# Interface variants of a minibinder against a GreA/GreB C-terminal domain protein

## The starting design

The starting design was a helical minibinder of 94 residues, modelled against a transcription elongation factor GreA/GreB C-terminal domain-containing protein from Bacillales. All structures and binding changes described here were computational predictions, not experimental observations.

Target sequence: MSHSLLHQDVKLQLVSQLVYFDEEKTRFLDHYFPDHGRERNKVEQVLFVYSSVLEKIVNDFNETTLHSSVIIGSRVKLRYLDDDYEESYTIVFPQQTDAGQNRISFLSPIGMQLLMTKKGETYGLIVPSGEIKVKIEEVAYDNCGQI

Starting binder sequence: SREAAEARAMRILGQLTDEELVNLARYFVRRGEVPEERARRLREQAEELEDAFPPSREQAEQFERFLGRLSPSEREALARQLVEVLAPVIEARR

Predicted complex (target, then binder):
């Protein structure tokens, strides 16, 4: 029973994200991007694709699909390839950030570009100060996707 | 090492939203642990962005805890890079 309830709680958390981005997306974007510029449009397009990924996870819900791609609420272990430094982040909604606990907003440059990445793959992340090459070492949903 | 501090600063700034970047600037101005010229630049940048990104006590408390764990060279690199990172944020809003 408890394992079934834990899986159901996770699935409901993801469904809540889907509903939120379906019903509150314009209000969310207006709040974080009031100038309606290029960044707002990029985020809106990312959220469209993200919702499609979430739908697939919810529709084929199991441990493998849940942990297969980085989503909002995932813990991600990265290896920075230039200096072989490892760090873990939890990707969260903006109101749930905590820099001291490596809880980073999915709206941050690193957080946004980590969405939908997969374990074992290498990515070049564009950050304000240049490019950072990373390898995704681990991906796990960590129950941190609440709005 | 200096190179490690620069890389650490680059990662930290990449983890922050524009709102968090502005509040980090306010943290450095308040602490007074940066050269006067840098404090002036960060203060001006934060003032330019105040309407869009007003002060957040919650973020100030987070930076107080987080930055206390950084070395002096990491803090220096972070503050210096922050001036450069905020410039395009301001330009995009002009």
């Amino acid at each position: 029973m408890s394992h079934s309830l834990l899986h159901q709680d996770v699935k409901l958390q993801l469904v809540s994200q889907l509903v939120y981005f379906d019903e509150e997306k314009t209000r969310f974007l207006d709040h974080y991007f009031p100038d309606h510029g290029r960044e707002r449009n990029k985020v809106e397009q990312v959220l469209f694709v993200y919702s499609s990924v979430l739908e697939k996870i919810v529709n084929d819900f199991n441990e493998t699909t849940l942990h297969s791609s980085v989503i909002i609420g995932s813990r991600v272990k990265l290896r920075y390839l230039d200096d072989d430094y490892e760090e873990s982040y939890t990707i969260v909604f903006p109101q749930q950030t905590d820099a001291g606990q490596n809880r980073i907003s999915f709206l941050s440059p690193i957080g946004m570009q980590l969405l939908m990445t997969k374990k074992g793959e290498t990515y070049g992340l564009i950050v304000p100060s240049g490019e950072i090459k990373v390898k995704i070492e681990e991906v796990a949903y960590d129950n941190c996707g609440q709005i | 090492s200096r190179e490690a501090a620069e890389a650490r600063a680059m990662r930290i700034l990449g983890q922050l939203t524009d709102e968090e970047l502005v509040n980090l600037a306010r943290y450095f101005v308040r602490r007074g642990e940066v050269p006067e010229e840098r404090a002036r630049r960060l203060r001006e940048q934060a003032e330019e962005l105040e309407d869009a990104f007003p002060p957040s006590r919650e973020q100030a408390e987070q930076f107080e805890r987080f930055l206390g764990r950084l070395s002096p060279s990491e803090r220096e690199a972070l503050a210096r890079q922050l001036v450069e990172v905020l410039a395009p944020v301001i330009e995009a809003r002009r």

Binder helix 1 lay across the target's strands. Its Met10 nestled against target Val127 and Ser129 through Ile132, while Arg11 rested on target Tyr80 and Tyr85 and formed a salt bridge with target Asp83. Binder Gly14 shared a backbone hydrogen bond with target Ile110, and binder Gln15 engaged target Tyr89, Ile104 and Ser108. In the following binder loop, Thr17 lay against target Leu107 and Ser108.

Binder Glu20, Gln62, Phe66 and Arg69 met the target loop spanning Thr97 through Gly100. On binder helix 5, Gln81, Val85 and Arg93 reached target Ser129, Pro128 and Asp35, respectively. This design was the first parent sequence, and every mutation was made in the binder.

## Helix 1 and its neighbouring helices

The first step combined Arg11 to Tyr with Arg65 to Trp, and the mutant looked like a large setback for predicted binding. No reliable binding position emerged. Tyrosine could not reproduce the salt bridge to target Asp83, a plausible cause, although bulky tryptophan at position 65, which had only grazed target Asp98, may also have interfered.

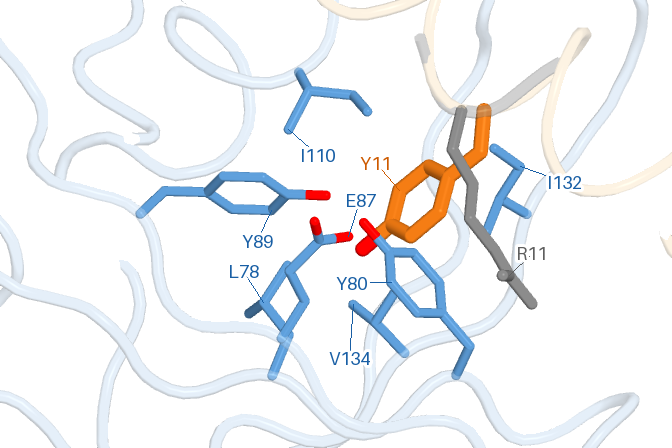
Arg11 to Tyr overlaid on the parent pose, with the old side chain gray, the new one orange and target residues, including Tyr80, Glu87 and Tyr89, blue. Each close-up shows one of several predicted models, with close polar atoms joined by dashes; a bond that most other predictions lack is treated as absent in the text.

According to the model, Met10 to Glu with Asp18 to Pro likely weakened binding greatly. The binder could not be placed with confidence. Glutamate probably suited the nonpolar surface of target Val127 and Ile132 poorly. Binder Asp18 had no stable contact, but proline could have altered helix 2.

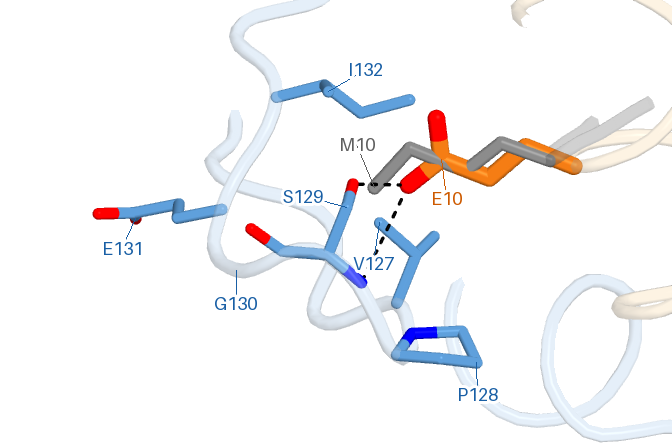
Met10 to Glu beside target Val127 through Ile132.

The model estimated that Tyr27 to Val sharply diminished binding. This helix 2 residue had made no lasting contact with the target, so the contacts did not explain why the complex became uncertain.

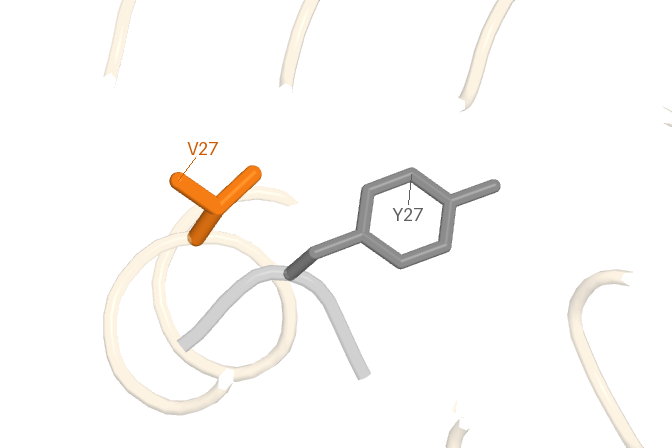
Tyr27 to Val, with no target residue near enough to be drawn.

## Helices 4 and 5 against the target loops

Gln62 to Thr together with Arg69 to Ser looked much worse in the prediction. The original helix 4 residues had hydrogen-bonded to the backbone of target Thr97 and Gly100, respectively, whereas the mutant had no dependable pose. The shorter side chains may have fallen short of that loop, but their effects were not separated.

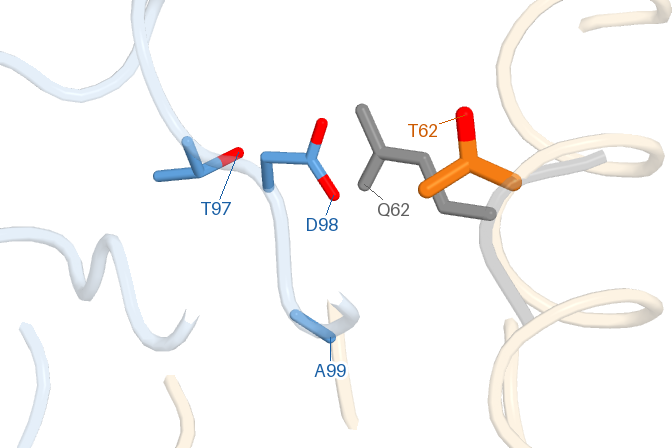
Gln62 to Thr overlaid on the parent pose, near target Thr97, Asp98 and Ala99.

Going by the model, Gln81 to Ser likely reduced binding by a wide margin. Glutamine had extended from helix 5 to hydrogen-bond with target Ser129, and without it the binder's placement was unresolved. Serine is also polar, which suggested that reach mattered here.

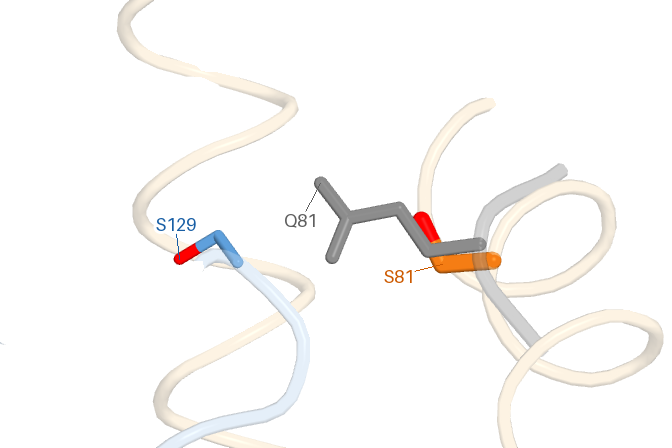
Gln81 to Ser beside target Ser129.

Arg69 to Gln with Gln81 to Leu was estimated to lower binding severely. Again, no convincing complex formed. Leucine's side chain could not hydrogen-bond to target Ser129, and glutamine at position 69 might have missed target Gly100. Either could have contributed, and the starting design remained the parent sequence.

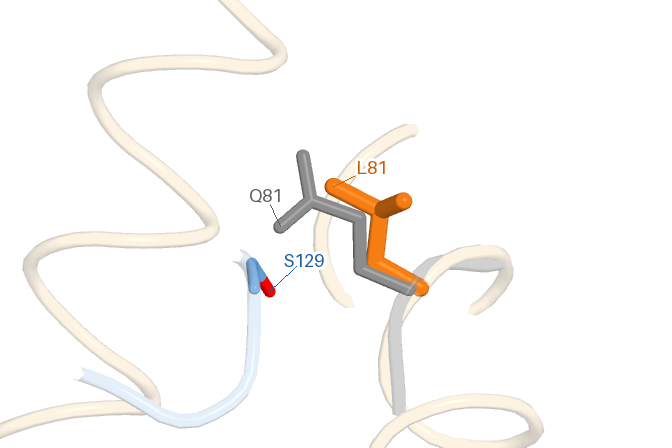
Gln81 to Leu overlaid on the parent pose, near target Ser129.

The Phe66 to Gln mutant looked like an improvement in predicted binding. The aromatic ring on helix 4 had lain against target Ala99 and Gly100, whereas glutamine kept only Ala99, and binder Arg69 lost its hydrogen bond to target Gly100. These losses did not explain the gain, although a flexible polar side chain may have suited the loop's backbone better. This variant became the parent sequence.

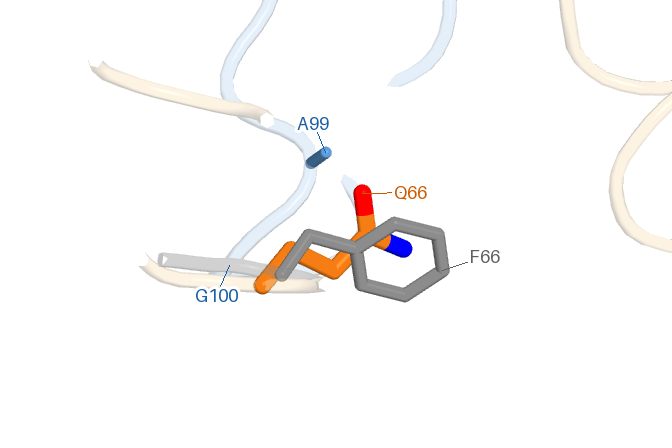
Phe66 to Gln beside target Ala99 and Gly100.

## Helix 1 and the following loop

The model indicated that Arg11 to Thr likely caused a large loss of binding. The mutant lacked a well-defined pose. Short, neutral threonine presumably could neither span target Tyr80 and Tyr85 nor pair with target Asp83. Like the earlier tyrosine, it removed the positive charge, this time with no second mutation involved.

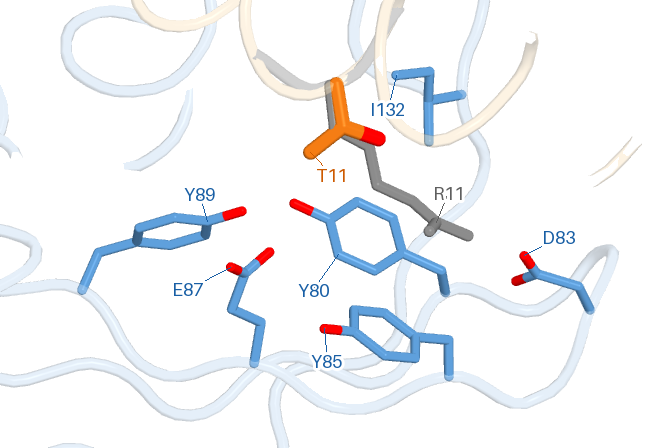
Arg11 to Thr overlaid on the parent pose, among target residues including Tyr80, Asp83 and Tyr85.

By the model's estimate, Leu16 to Ile greatly diminished binding. This loop residue had only brushed target Ser108 and Pro109, yet its isomer left the binding mode in doubt. Branching nearer the backbone may have disturbed the turn between binder Gln15 and Thr17, though the contacts alone gave no explanation.

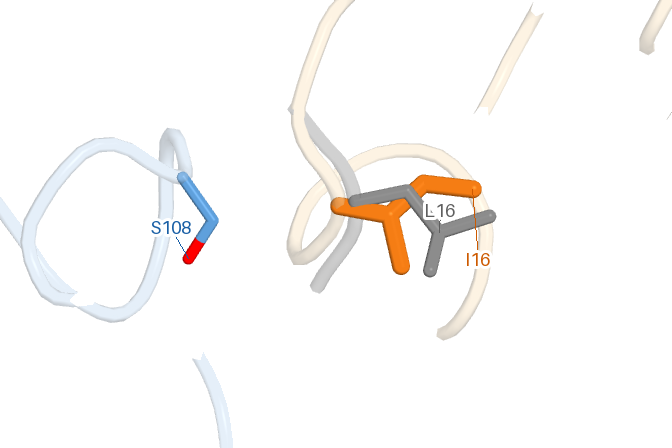
Leu16 to Ile overlaid on the parent pose, near target Ser108.

## Helix 5 with positions in helices 2 and 4

Tyr27 to Val combined with Pro88 to Glu looked like a gain in modelled binding. Position 27 still made no regular target contact, while Glu88 lightly touched target Pro128, where proline had made no consistent contact. Removing proline may have regularised helix 5. However, Pro88 to Glu was never tested alone, and Tyr27 to Val had fared badly in a different background, so neither could take the credit. Both joined Gln66 in the parent sequence.

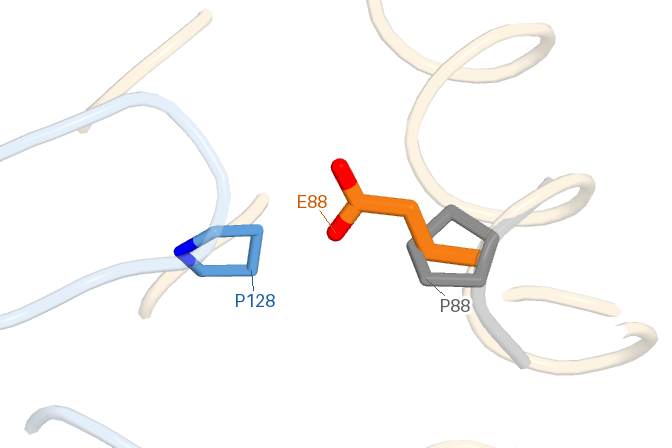
Pro88 to Glu beside target Pro128.

From the prediction, Glu88 to Val with Arg93 to Glu likely impaired binding severely. No trustworthy pose remained. Reversing the charge at position 93 probably turned the salt bridge with target Asp35 into repulsion, and valine, a weak helix former, may have added to the cost.

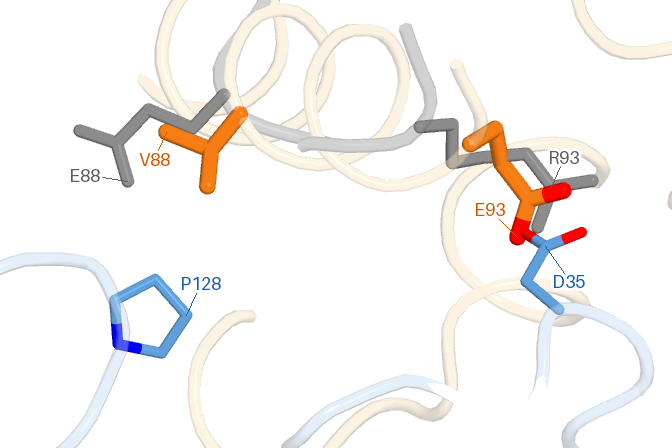
Arg93 to Glu and Glu88 to Val overlaid on the parent pose, with target Asp35 and Pro128.

The model estimated a steep fall in binding for Gln62 to Arg with Arg93 to Val. In the parent sequence, Gln62 had hydrogen-bonded to the backbone of target Thr97 and leaned on target Asp98, but the mutant could not be positioned reliably. Arginine may have fitted that loop poorly despite the nearby acid, and valine offered no charge for target Asp35.

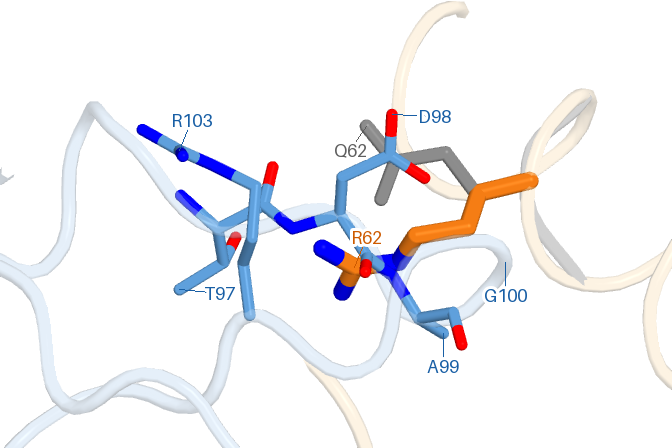
Gln62 to Arg overlaid on the parent pose, with target Thr97 through Gly100 and Arg103.

## Around target Thr97, Pro128 and Tyr89

The Arg69 to Glu mutant looked like a large step backward in computed binding. Arginine had by now only skimmed target Gly100; glutamate made no persistent contact, and the binder shifted. So faint a contact hardly explained the loss, which may instead have reflected added negative charge near the loop carrying target Asp98.

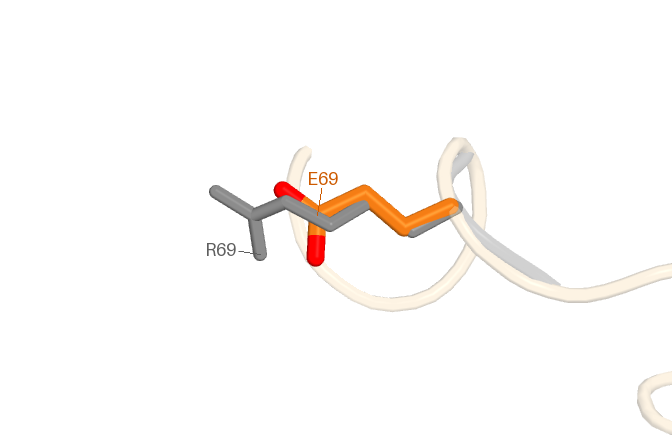
Arg69 to Glu, with the old binder overlaid on the new pose and no target residue near enough to be drawn.

According to the model, Gln62 to Lys likely weakened binding greatly. Lysine only grazed target Thr97 and Ala99, giving up the backbone hydrogen bond and the packing against target Asp98. Binder Glu20 also lost its hydrogen bond to target Thr97. The loop appeared to favor glutamine's amide and length over a positive charge.

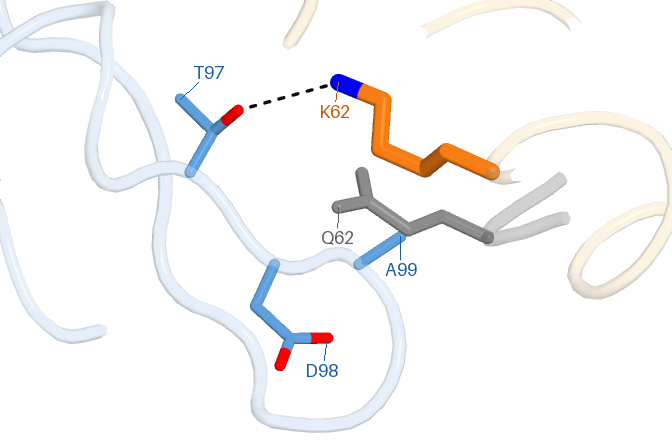
Gln62 to Lys beside target Thr97, Asp98 and Ala99.

Val85 to Ala was estimated to leave binding about unchanged. Alanine still rested against target Pro128, suggesting that a methyl group sufficed at this helix 5 position. Hydrogen bonds from binder Gln15 to target Ser108 and from binder Glu20 to target Thr97 disappeared without an evident net cost. The parent sequence kept valine.

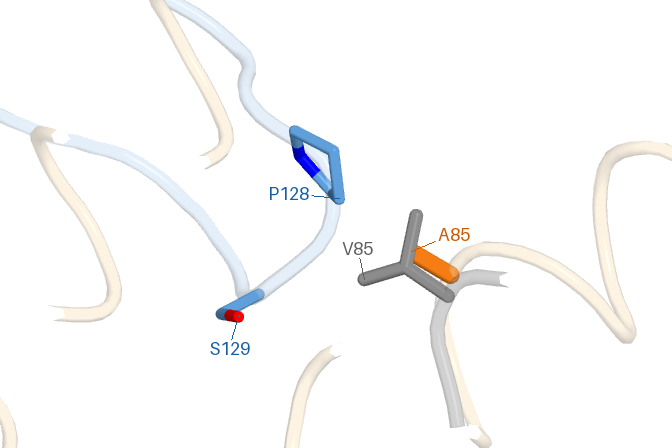
Val85 to Ala beside target Pro128 and Ser129.

Leu16 to Phe paired with Arg69 to His looked far worse for predicted binding. The original residues had only fringe contacts, with target Ser108 and Pro109 and with target Gly100, which did not explain the mutant's uncertain placement. As with isoleucine, a differently shaped side chain may have distorted the binder loop, though histidine could also have contributed.

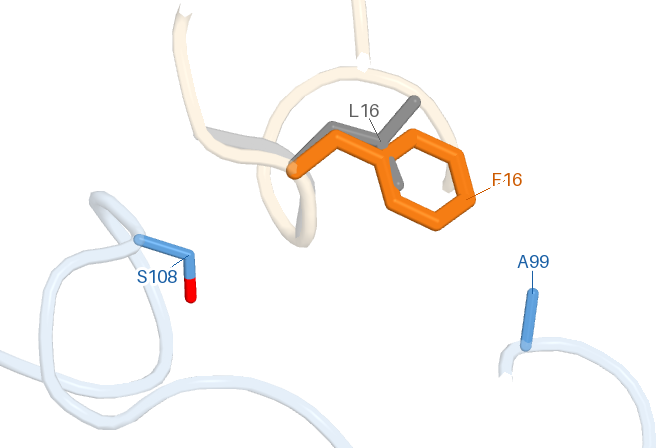
Leu16 to Phe overlaid on the parent pose, near target Ala99 and Ser108.

The model suggested that Gln15 to Met with Gln62 to Ser likely reduced binding sharply. Methionine lay against target Tyr89, Ile104 and Ile110 but lacked the hydrogen bonds to target Tyr89 and Ser108, and binder Ser62 held no stable contact. The binder moved, and its Glu20 and Gln81 lost their bonds to target Thr97 and Ser129. Nonpolar packing apparently did not compensate, although neither mutation was tested separately.

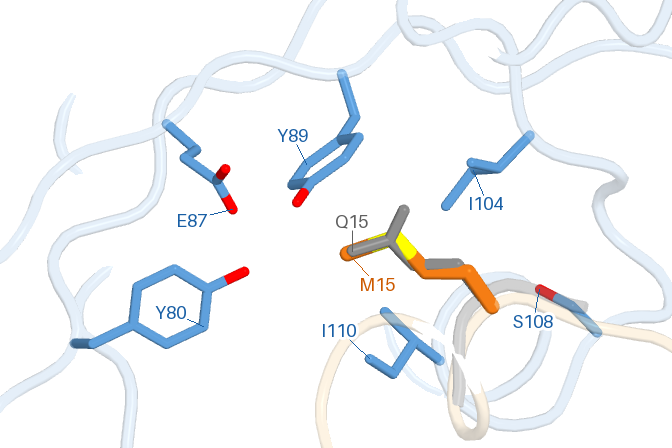
Gln15 to Met among target residues including Tyr89, Ile104, Ser108 and Ile110.

## The resulting interface

The best design carried Tyr27 to Val, Phe66 to Gln and Pro88 to Glu, and was predicted to bind far better than the start.

Final binder sequence: SREAAEARAMRILGQLTDEELVNLARVFVRRGEVPEERARRLREQAEELEDAFPPSREQAEQFERQLGRLSPSEREALARQLVEVLAEVIEARR

Its confidently modelled interface retained most of the original contacts. On binder helix 4, Gln62 also lay against target Asp98 and Phe63 against target Ala99, while positions 66 and 69 were no longer among the main contacts.

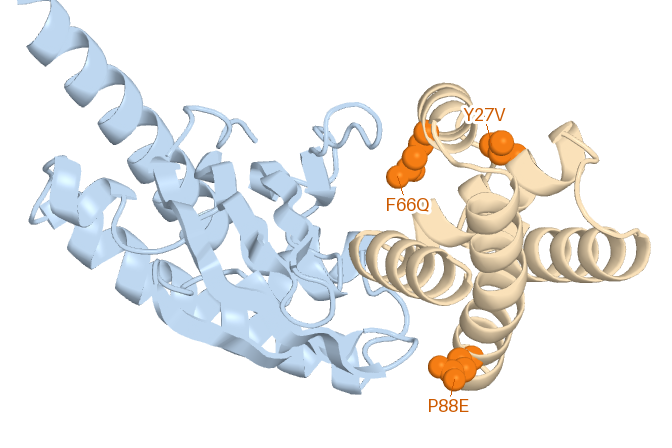
The whole final complex, with the target pale blue, the binder pale orange and side chains that differ from the start as orange spheres.

The predictions favored a binder whose helix 1 offered nonpolar Met10 to target Val127 and Ile132, long, positive Arg11 to target Tyr80, Tyr85 and Asp83, and the Gln15 amide to target Tyr89. Around these, they favored glutamine at binder positions 62 and 81 for target Thr97 and Ser129, and a positive residue at 93 for target Asp35. The evidence for positions 10, 15 and 93 came only from paired mutations, and the contacts of binder Gly14, Thr17, Glu20 and Phe63 went untested.

A small nonpolar side chain sufficed at binder position 85. The model preferred glutamine to phenylalanine at 66 and, in that background, Val27 together with Glu88. It disfavored variants that shortened the polar anchors, reshaped binder Leu16, or placed positive charge at binder position 62 or negative charge at 10, 69 or 93.